# Substitutions in a nanobody designed against toxin YoeB

The target is toxin YoeB: MINKIFTSPEVNKYLEKHNLIQYFKKSVQKLKNEQNTGLDFKKREPKSLNIWSFRITKKYRAWCKRENDILKIYLIDDHQ

The starting nanobody, numbered sequentially rather than by an antibody scheme: EVQLVESGGGLVQAGGSLRLSCAASGFIDRFDNAYWYRQAPGKEREWVAAIYVYDIIDYADSVKGRFTISRDNSKNTVYLQMNSLKPEDTAVYYCNVEYMDSSGKVYSYWGQGTQVTVSS

This is the structural model for those sequences.
């Protein structure tokens, strides 16, 4: 279960620039409610790096480090 | 240095309302998360409400529907609107704010508390 979310200053700027704030909020609310359908929330290889990701939209993903119930989001990227 | 000052506590009749404020000052552009906790005499401190990044909000079951957490980023202030107050809400209320810097380090700050007393 994810209880706390942090976003770096760089992530905040990216979300604003690409008009992703509402979508990001919806994804985080799903994570907090354990309603992970469509989010593809998973730990990425190599697992020793403790890198997790989840979808914000079809195009955009959030990348984060996980500390128990805390997600620290450090990057948003796209697949274009 | 970041400092938090709670205000808005006081004595109120059961069924009444109070609005608590928690103003952050010092070096901070914005906080990521904020919380209200409360502690009644002889009891452990308990979580009441949270407001996370982008106003994602959560409440303890005991206050849902009666309390509303909010924030004003232009004033670096967190609020707790408390309606339909009950004697069981009597406690010292504390605010806690968190900030993450670009390196991923998390800072946490606590206020000194404000007393809320609800008479029956």
């Amino acid at each position: 279960m994810i209880n706390k979310i942090f976003t770096s200053p760089e992530v905040n700027k990216y979300l604003e620039k690409h008009n992703l704030i509402q979508y990001f909020k919806k994804s985080v609310q799903k994570l907090k409610n354990e309603q992970n359908t469509g989010l593809d929330f998973k730990k990425r290889e190599p697992k020793s790096l403790n890198i997790w990701s989840f979808r914000i939209t079809k195009k955009y993903r959030a990348w984060c480090k996980r500390e128990n119930d805390i997600l620290k989001i450090y990057l948003i990227d796209d697949h274009q | 240095e970041v400092q938090l000052v709670e205000s808005g506590g006081g004595l109120v009749q059961a069924g009444g309302s109070l609005r608590l404020s928690c103003a952050a000052s010092g070096f901070i552009d914005r906080f990521d998360n904020a919380y209200w906790y409360r502690q009644a005499p002889g009891k452990e401190r308990e979580w009441v409400a949270a407001i996370y990044v982008y106003d994602i909000i959560d409440y303890a079951d005991s206050v849902k529907g009666r309390f509303t957490i909010s924030r004003d980023n232009s004033k670096n202030t967190v609020y707790l609107q408390m309606n339909s107050l009950k004697p069981e809400d009597t406690a010292v209320y504390y605010c806690n704010v968190e900030y993450m810097d670009s390196s991923g380090k998390v800072y946490s700050y606590w206020g000194q508390g404000t007393q809320v007393t609800v008479s029956s």

All structures and binding effects here are computed, not measured.

## D58N

Binder D58, in CDR2, has no stable contact with the target. What is the predicted effect of asparagine here on binding?

Neutral. N58 only grazes target K32, apparently too lightly to matter. The starting design remains the reference, the best design so far, on which each mutant is built.

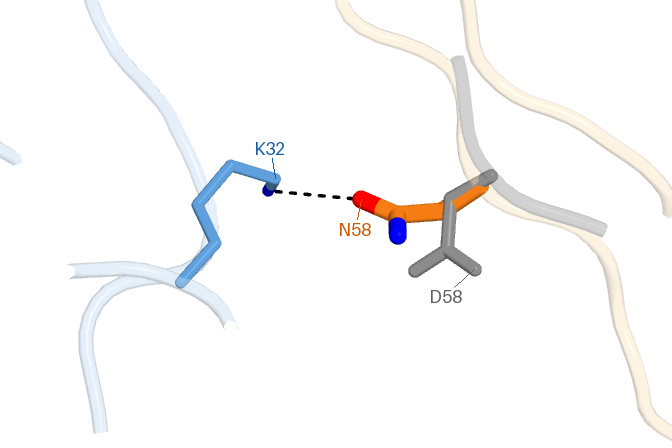
D58N beside target K32, with the old side chain gray, the new one orange and the target residue blue. Here and below, any dashes link polar atoms that lie close in one sampled model; the text follows the consensus of the predictions, so the two can differ.

## Y52W and D55G

In the binder's CDR2, Y52 rests against target K32, and D55 brushes target K25. Does substituting tryptophan and glycine hurt binding?

No, predicted binding is essentially unchanged, and the reference stays. W52 and G55 keep the same contacts, suggesting that the larger ring finds nothing extra to hold.

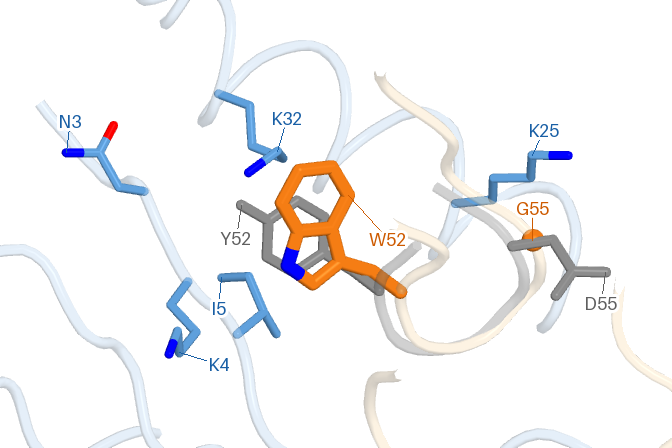
Y52W and D55G with target N3, K4, I5, K25 and K32.

## I56E and M100Q

Binder I56, in CDR2, lies against target helix residues K25, V28, Q29 and K32. Binder M100, in CDR3, covers target F6, T7, S8 and K72. Could you say whether glutamate at 56 and glutamine at 100 are likely to hurt the interaction?

Yes, they are predicted to hurt it badly, and no reliable bound structure emerges. Burying polar groups in place of hydrophobic ones is probably costly, though the two effects cannot be separated.

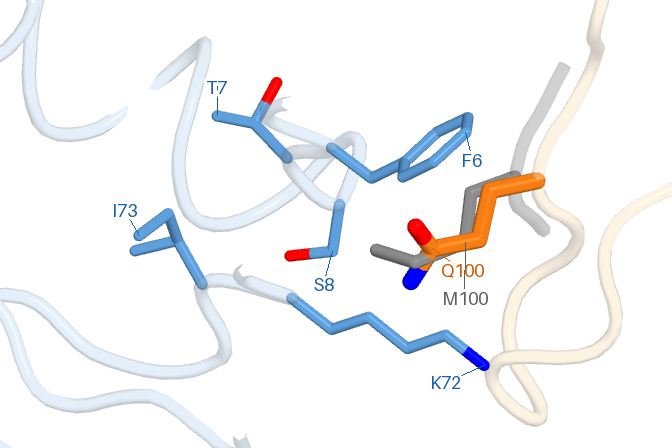
M100Q with target F6, T7, S8, K72 and I73.

## Y54K

Binder Y54, in CDR2, hydrogen-bonds to target N12 and nestles against L15, I21 and F24. Does lysine here make the nanobody bind better?

No, it is predicted to bind worse. The mutant cannot be placed reliably on the target. A flexible, charged side chain probably suits this hydrophobic patch less than a ring does.

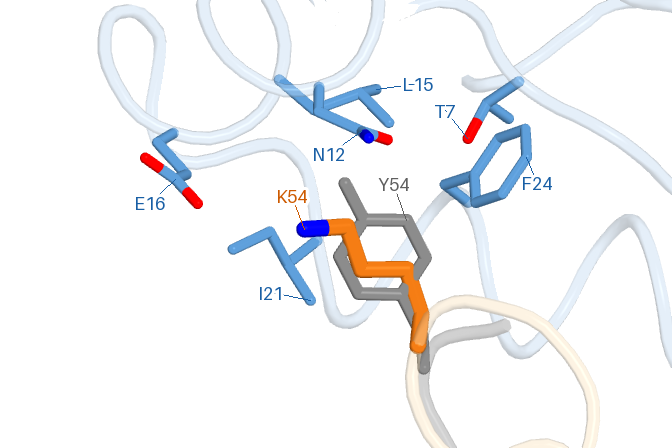
Y54K with target N12, L15, I21 and F24.

## Y52E

Glutamate replaces the binder's Y52 ring, which leans on target K32. Does this mutant outperform the reference at binding?

No, they are predicted to perform alike. E52 forms a salt bridge with K32, which may only repay the lost ring packing.

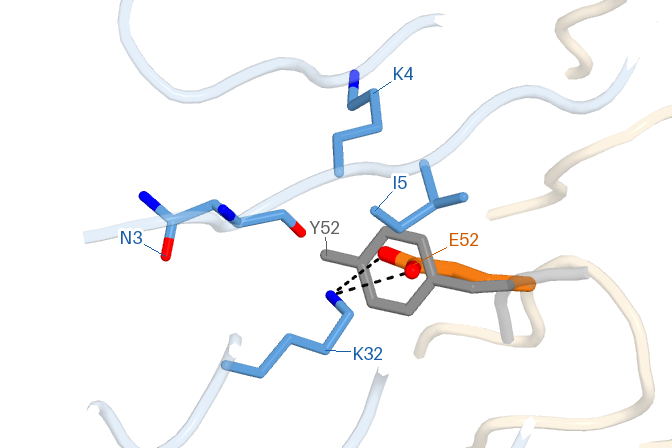
Y52E with target N3, K4, I5 and K32.

## Y52L

Leucine offers a nonaromatic alternative to binder Y52 against target K32. What is its predicted effect on binding?

Neutral. L52 also rests on K32, so that contact does not seem to need a ring.

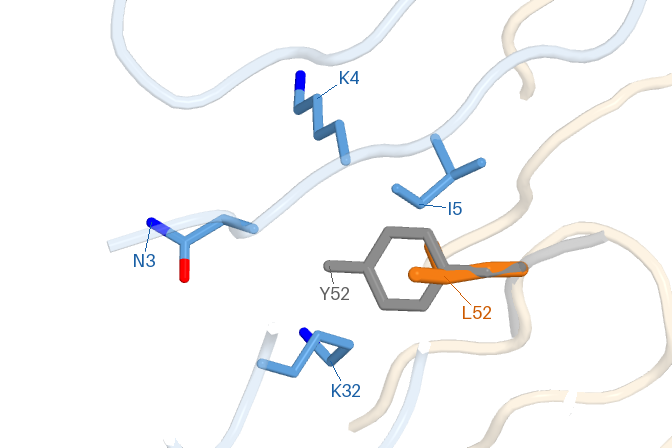
Y52L with target N3, K4, I5 and K32.

## Y52F

Phenylalanine keeps the ring that binder Y52 lays against target K32 but drops the hydroxyl. Does that hurt binding?

No, modelled binding hardly moves. F52 touches target N3, K4 and K32, and the hydroxyl appears dispensable. The starting design is still the reference.

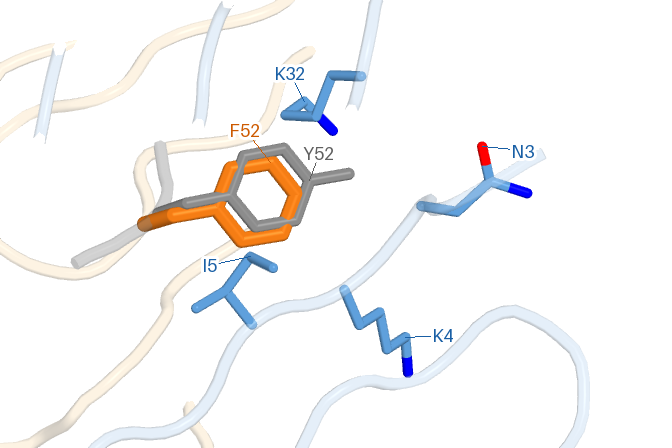
Y52F with target N3, K4, I5 and K32.

## R30N and Y52E

Binder R30, in CDR1, hydrogen-bonds to target N12, while binder Y52 contacts target K32. Would you expect asparagine at 30 and glutamate at 52 to hurt the interaction?

They are actually predicted to help, and this mutant becomes the reference. N30 has no lasting target contact. E52 forms a salt bridge with target K32, touches K4 and hydrogen-bonds to the I5 backbone. Binder Y54 gains packing and a backbone hydrogen bond with target K25, while binder V53 leaves target I5 and binder M100 leaves target T7 and S8.

Since Y52E alone is neutral, R30N seems to contribute, perhaps by letting the loops settle differently. It is not tested alone, however.

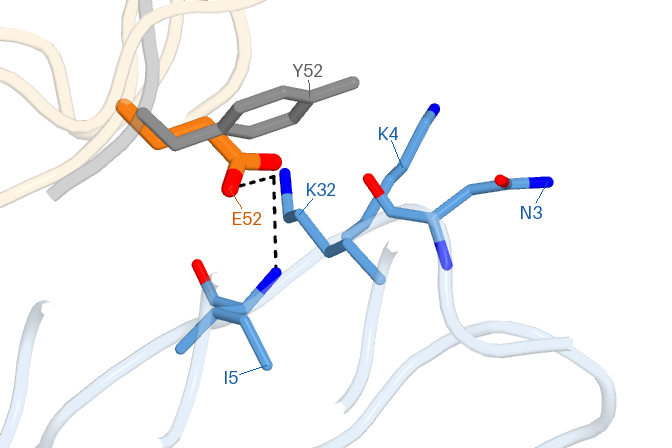
Y52E in the double mutant, with target N3, K4, I5 and K32.

## D58N alongside N30 and E52

Binder D58 still lacks a stable target partner. Does asparagine improve binding in this setting?

Yes, predicted binding rises sharply, and D58N joins the reference. N58 and the backbone of binder I57 both hydrogen-bond to target Q29, and binder V53 regains target I5. The same substitution is neutral in the starting design, so the intervening changes probably position CDR2 to reach Q29.

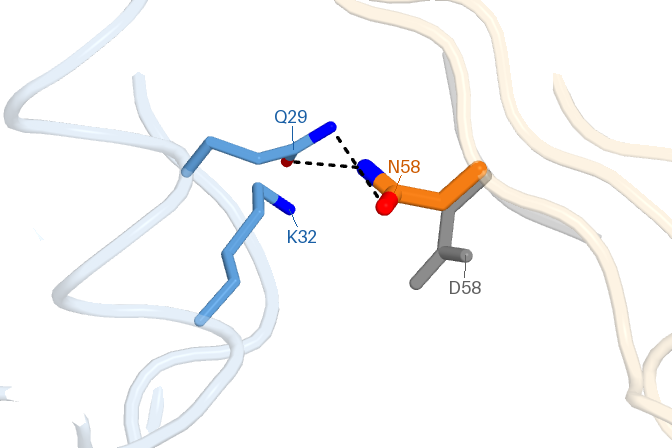
D58N with target Q29 and K32.

## D55Y and N58Y

Binder D55 skims target K25, and binder N58 hydrogen-bonds to target Q29. Does a mutant with tyrosine at both positions outperform the reference?

No, its predicted binding is far worse. Y55 still only skims K25, and Y58 bonds to target K32 instead of Q29. Binder N33 and E52 lose their hydrogen bonds to the target's I5 backbone, and binder Y35 leaves target K4. The added bulk may push the binder off that strand, though neither substitution can be blamed alone.

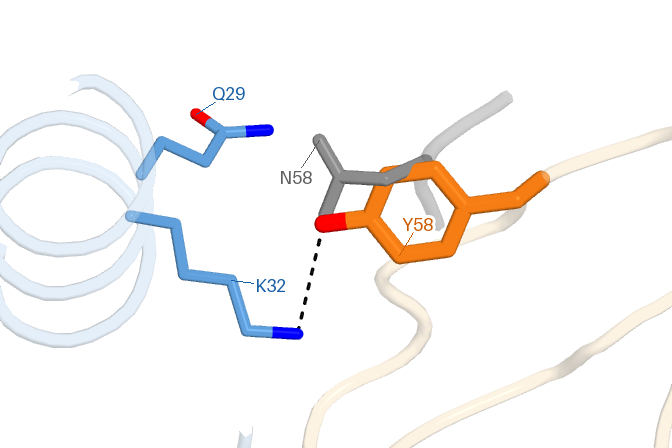
N58Y with target Q29 and K32.

## Y35R and I56V

Binder Y35, in CDR1, lies against target K4, and binder I56 against target K25 and V28. What is the predicted effect of arginine at 35 with valine at 56?

Strongly negative. R35 hydrogen-bonds to the target's N3 backbone but puts a positive charge against K4. V56 touches target K25, V28 and Q29, while binder Y54 and I57 lose their backbone hydrogen bonds to that helix. Charge repulsion, the shorter side chain at 56, or both could be responsible.

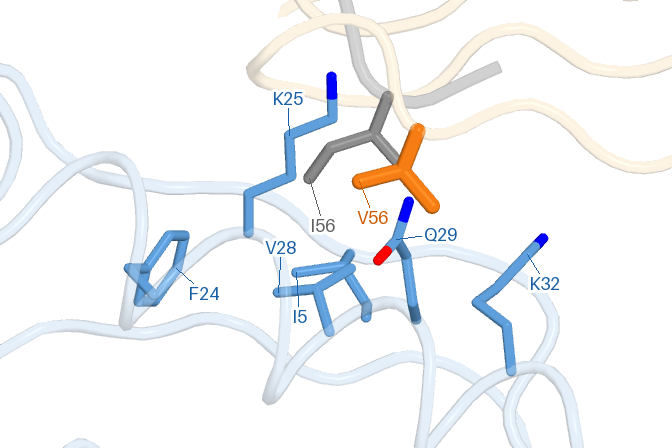
I56V with target K25, V28, Q29 and their neighbors.

## I56T

Threonine is branched like binder I56, which contacts target K25 and V28, but is smaller and polar. Does this substitution hurt binding?

Yes, predicted binding falls steeply. T56 makes only glancing contact with target K25, V28 and Q29, suggesting that this helix face needs a larger hydrophobic partner.

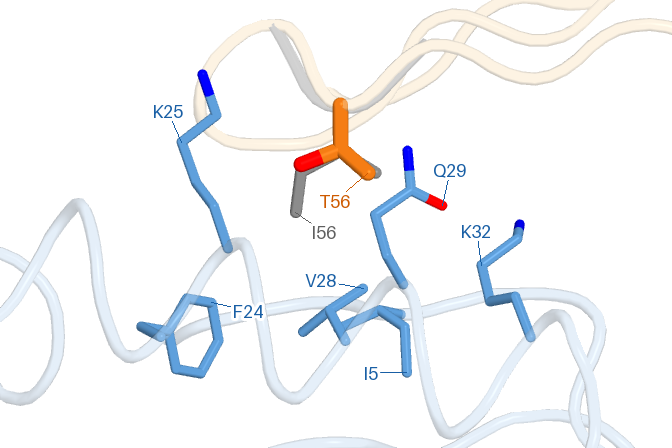
I56T with target K25, V28, Q29 and their neighbors.

## E52F

Binder E52 links the target's I5 backbone and K32 through a hydrogen bond and a salt bridge. Can you tell whether phenylalanine is likely to hurt the interaction?

Yes, the predicted loss is large. F52 rests on target K4 and K32 without either polar link, and binder I57 and N58 lose their bonds to target Q29. Phenylalanine is tolerated in the starting design, so the dependence on glutamate seems specific to the newer CDR2 arrangement.

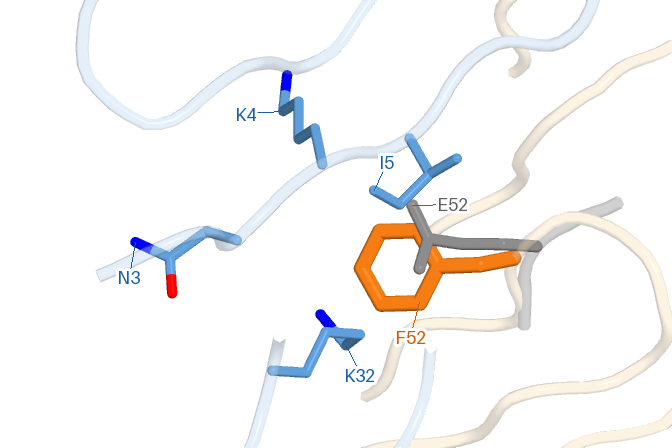
E52F with target N3, K4, I5 and K32.

## Y54R

Binder Y54 sits against target L15, I21, F24 and K25, with hydrogen bonds to N12 and, through its backbone, K25. Does arginine make the nanobody bind better?

No, it is predicted to bind far worse. R54 forms a salt bridge with target E16 and keeps I21 and F24, but loses N12, L15 and K25. The charge pair apparently cannot replace the ring's fit.

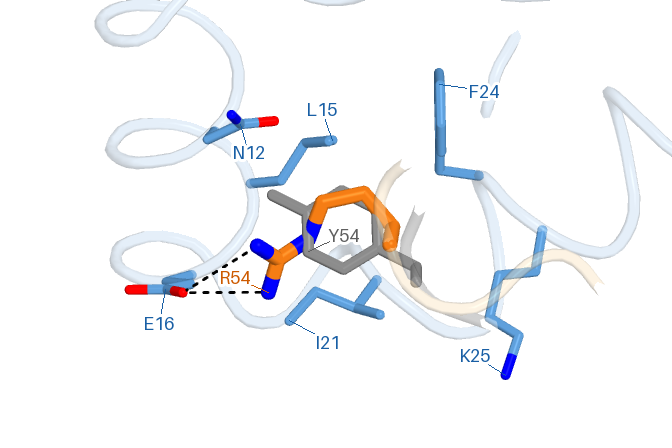
Y54R with target N12, L15, E16, I21, F24 and K25.

## Y35Q

Glutamine replaces binder Y35, whose side chain meets target K4. Does this mutant outperform the reference?

No, it is predicted to underperform. Q35 scarcely reaches K4, and binder I57 loses its backbone bond to target Q29. Tyrosine probably offers the lysine a broader surface to lie on.

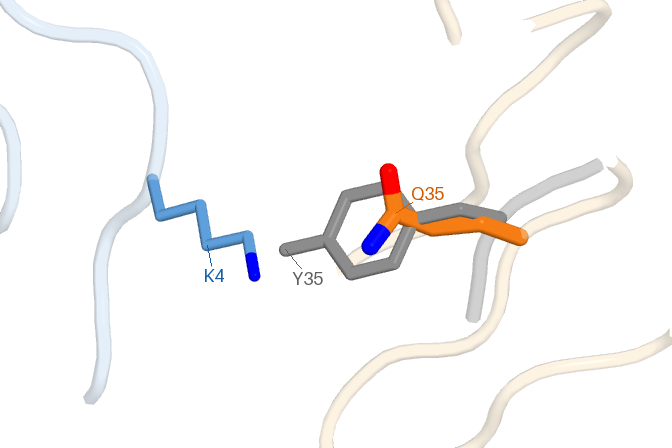
Y35Q with target K4.

## Y35H and E52T

Binder Y35 contacts target K4, while binder E52 holds the target's I5 backbone and K32. What do histidine at 35 and threonine at 52 do to predicted binding?

They weaken it greatly. H35 still meets K4, but T52 offers only a hydrogen bond to K32. Binder I57 and N58 release target Q29, with N58 turning to K32. The resemblance to E52F points to the missing glutamate, though histidine may contribute.

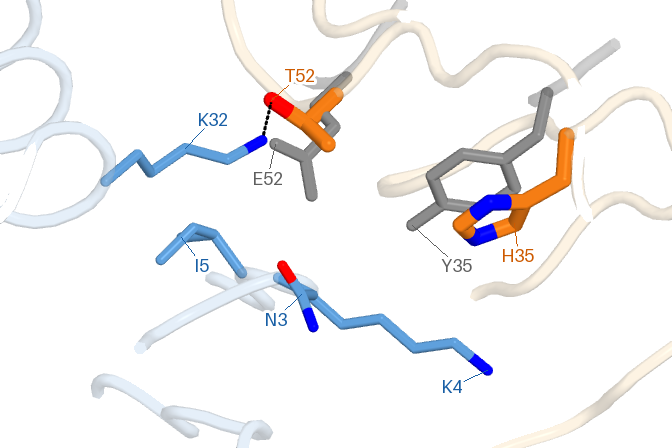
E52T and Y35H with target N3, K4, I5 and K32.

## I57D

Binder I57, in CDR2, hydrogen-bonds through its backbone to target Q29. Does aspartate here hurt binding?

No, predicted binding stays about the same, and the reference keeps isoleucine. D57 retains the bond, which probably depends little on the side chain. Binder Y54 gains a hydrogen bond to target E16, while binder V53 leaves target I5.

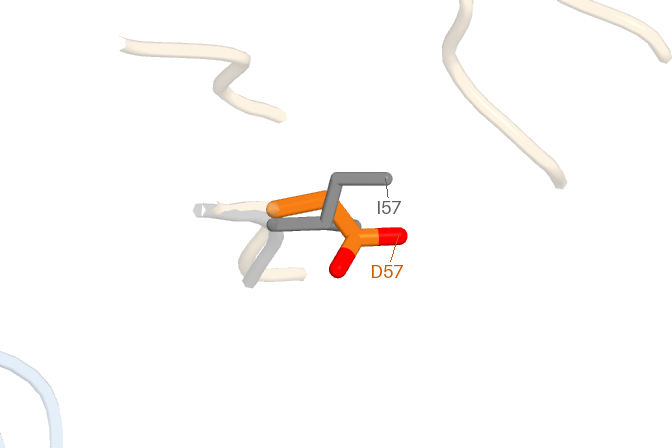
I57D, with no target residue near enough to be drawn.

## Y54N and V106M

Binder Y54 bonds to target N12 and covers L15, I21, F24 and K25. Binder V106, in CDR3, touches target F6. Would you expect asparagine at 54 and methionine at 106 to hurt the interaction?

Yes, they are predicted to hurt it severely. M106 reaches target I70 and K72 as well as F6, but N54 keeps only the N12 bond. Losing the ring is the likelier cause, given the other substitutions at 54, although this pair does not isolate it.

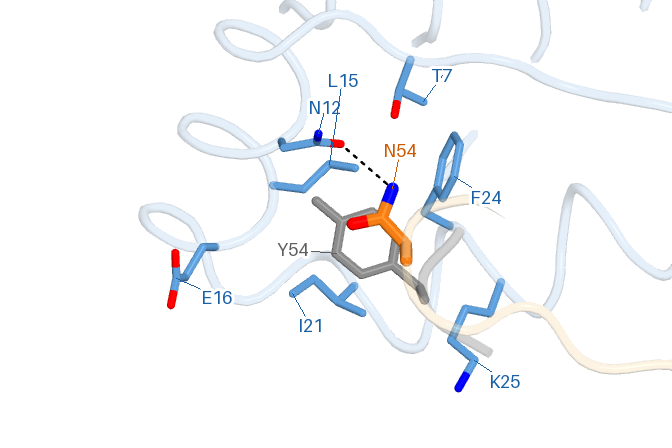
Y54N with target N12, L15, I21, F24 and K25.

## F31K

Binder F31, in CDR1, makes no consistent target contact. Does lysine here improve binding?

Yes, predicted binding goes up, and F31K enters the reference. K31 lies against target N12 and forms a salt bridge with E16. Binder Y54 now touches and hydrogen-bonds to target E16, and its N12 bond shifts to that residue's backbone. Binder D32 and V53 lose contact with target F6 and I5, respectively. The gain probably comes from giving an idle position a charge that complements the target.

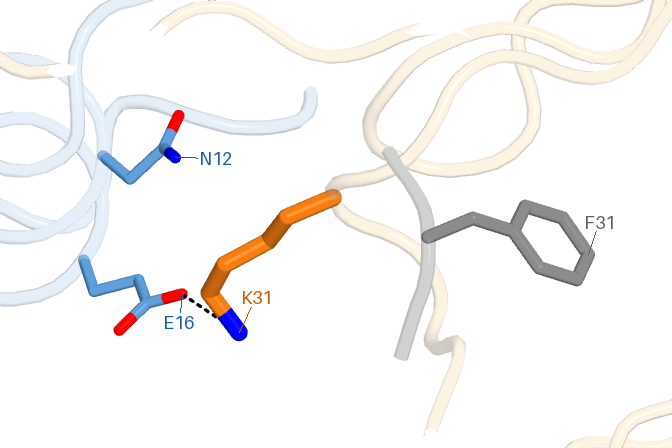
F31K with target N12 and E16, the old binder overlaid on the new pose.

## R30N, F31K, Y52E and D58N together

The best design carries these four substitutions. Its interface is modelled with confidence, and it is predicted to bind far better than the start.

Its sequence is: EVQLVESGGGLVQAGGSLRLSCAASGFIDNKDNAYWYRQAPGKEREWVAAIEVYDIINYADSVKGRFTISRDNSKNTVYLQMNSLKPEDTAVYYCNVEYMDSSGKVYSYWGQGTQVTVSS

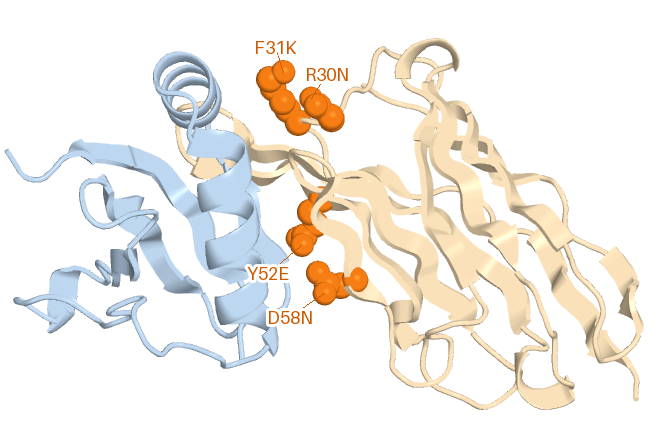
The final complex, with the target pale blue, the binder pale orange and the substituted side chains as orange spheres.

The predictions favor a CDR2 that combines hydrophobic packing with polar links: tyrosine at 54 against the target surface around I21, isoleucine at 56 on target K25 and V28, glutamate at 52 between target K32 and the I5 backbone, and asparagine at 58 on target Q29. The last two show their value only in combination, in designs that also carry N30.

In CDR1, they favor lysine at 31 facing target E16 and tyrosine at 35 on target K4. In CDR3, E98, M100 and V106 cover target F6, and E98 pairs with target K4, though no single substitution tests these positions.

The predictions argue against replacing the ring at 54 with a charged or small polar side chain, making 56 polar, or removing E52 once the Q29 bonds have formed. Arginine beside target K4 and paired tyrosines at 55 and 58 also look unfavorable, on the weaker evidence of double mutants.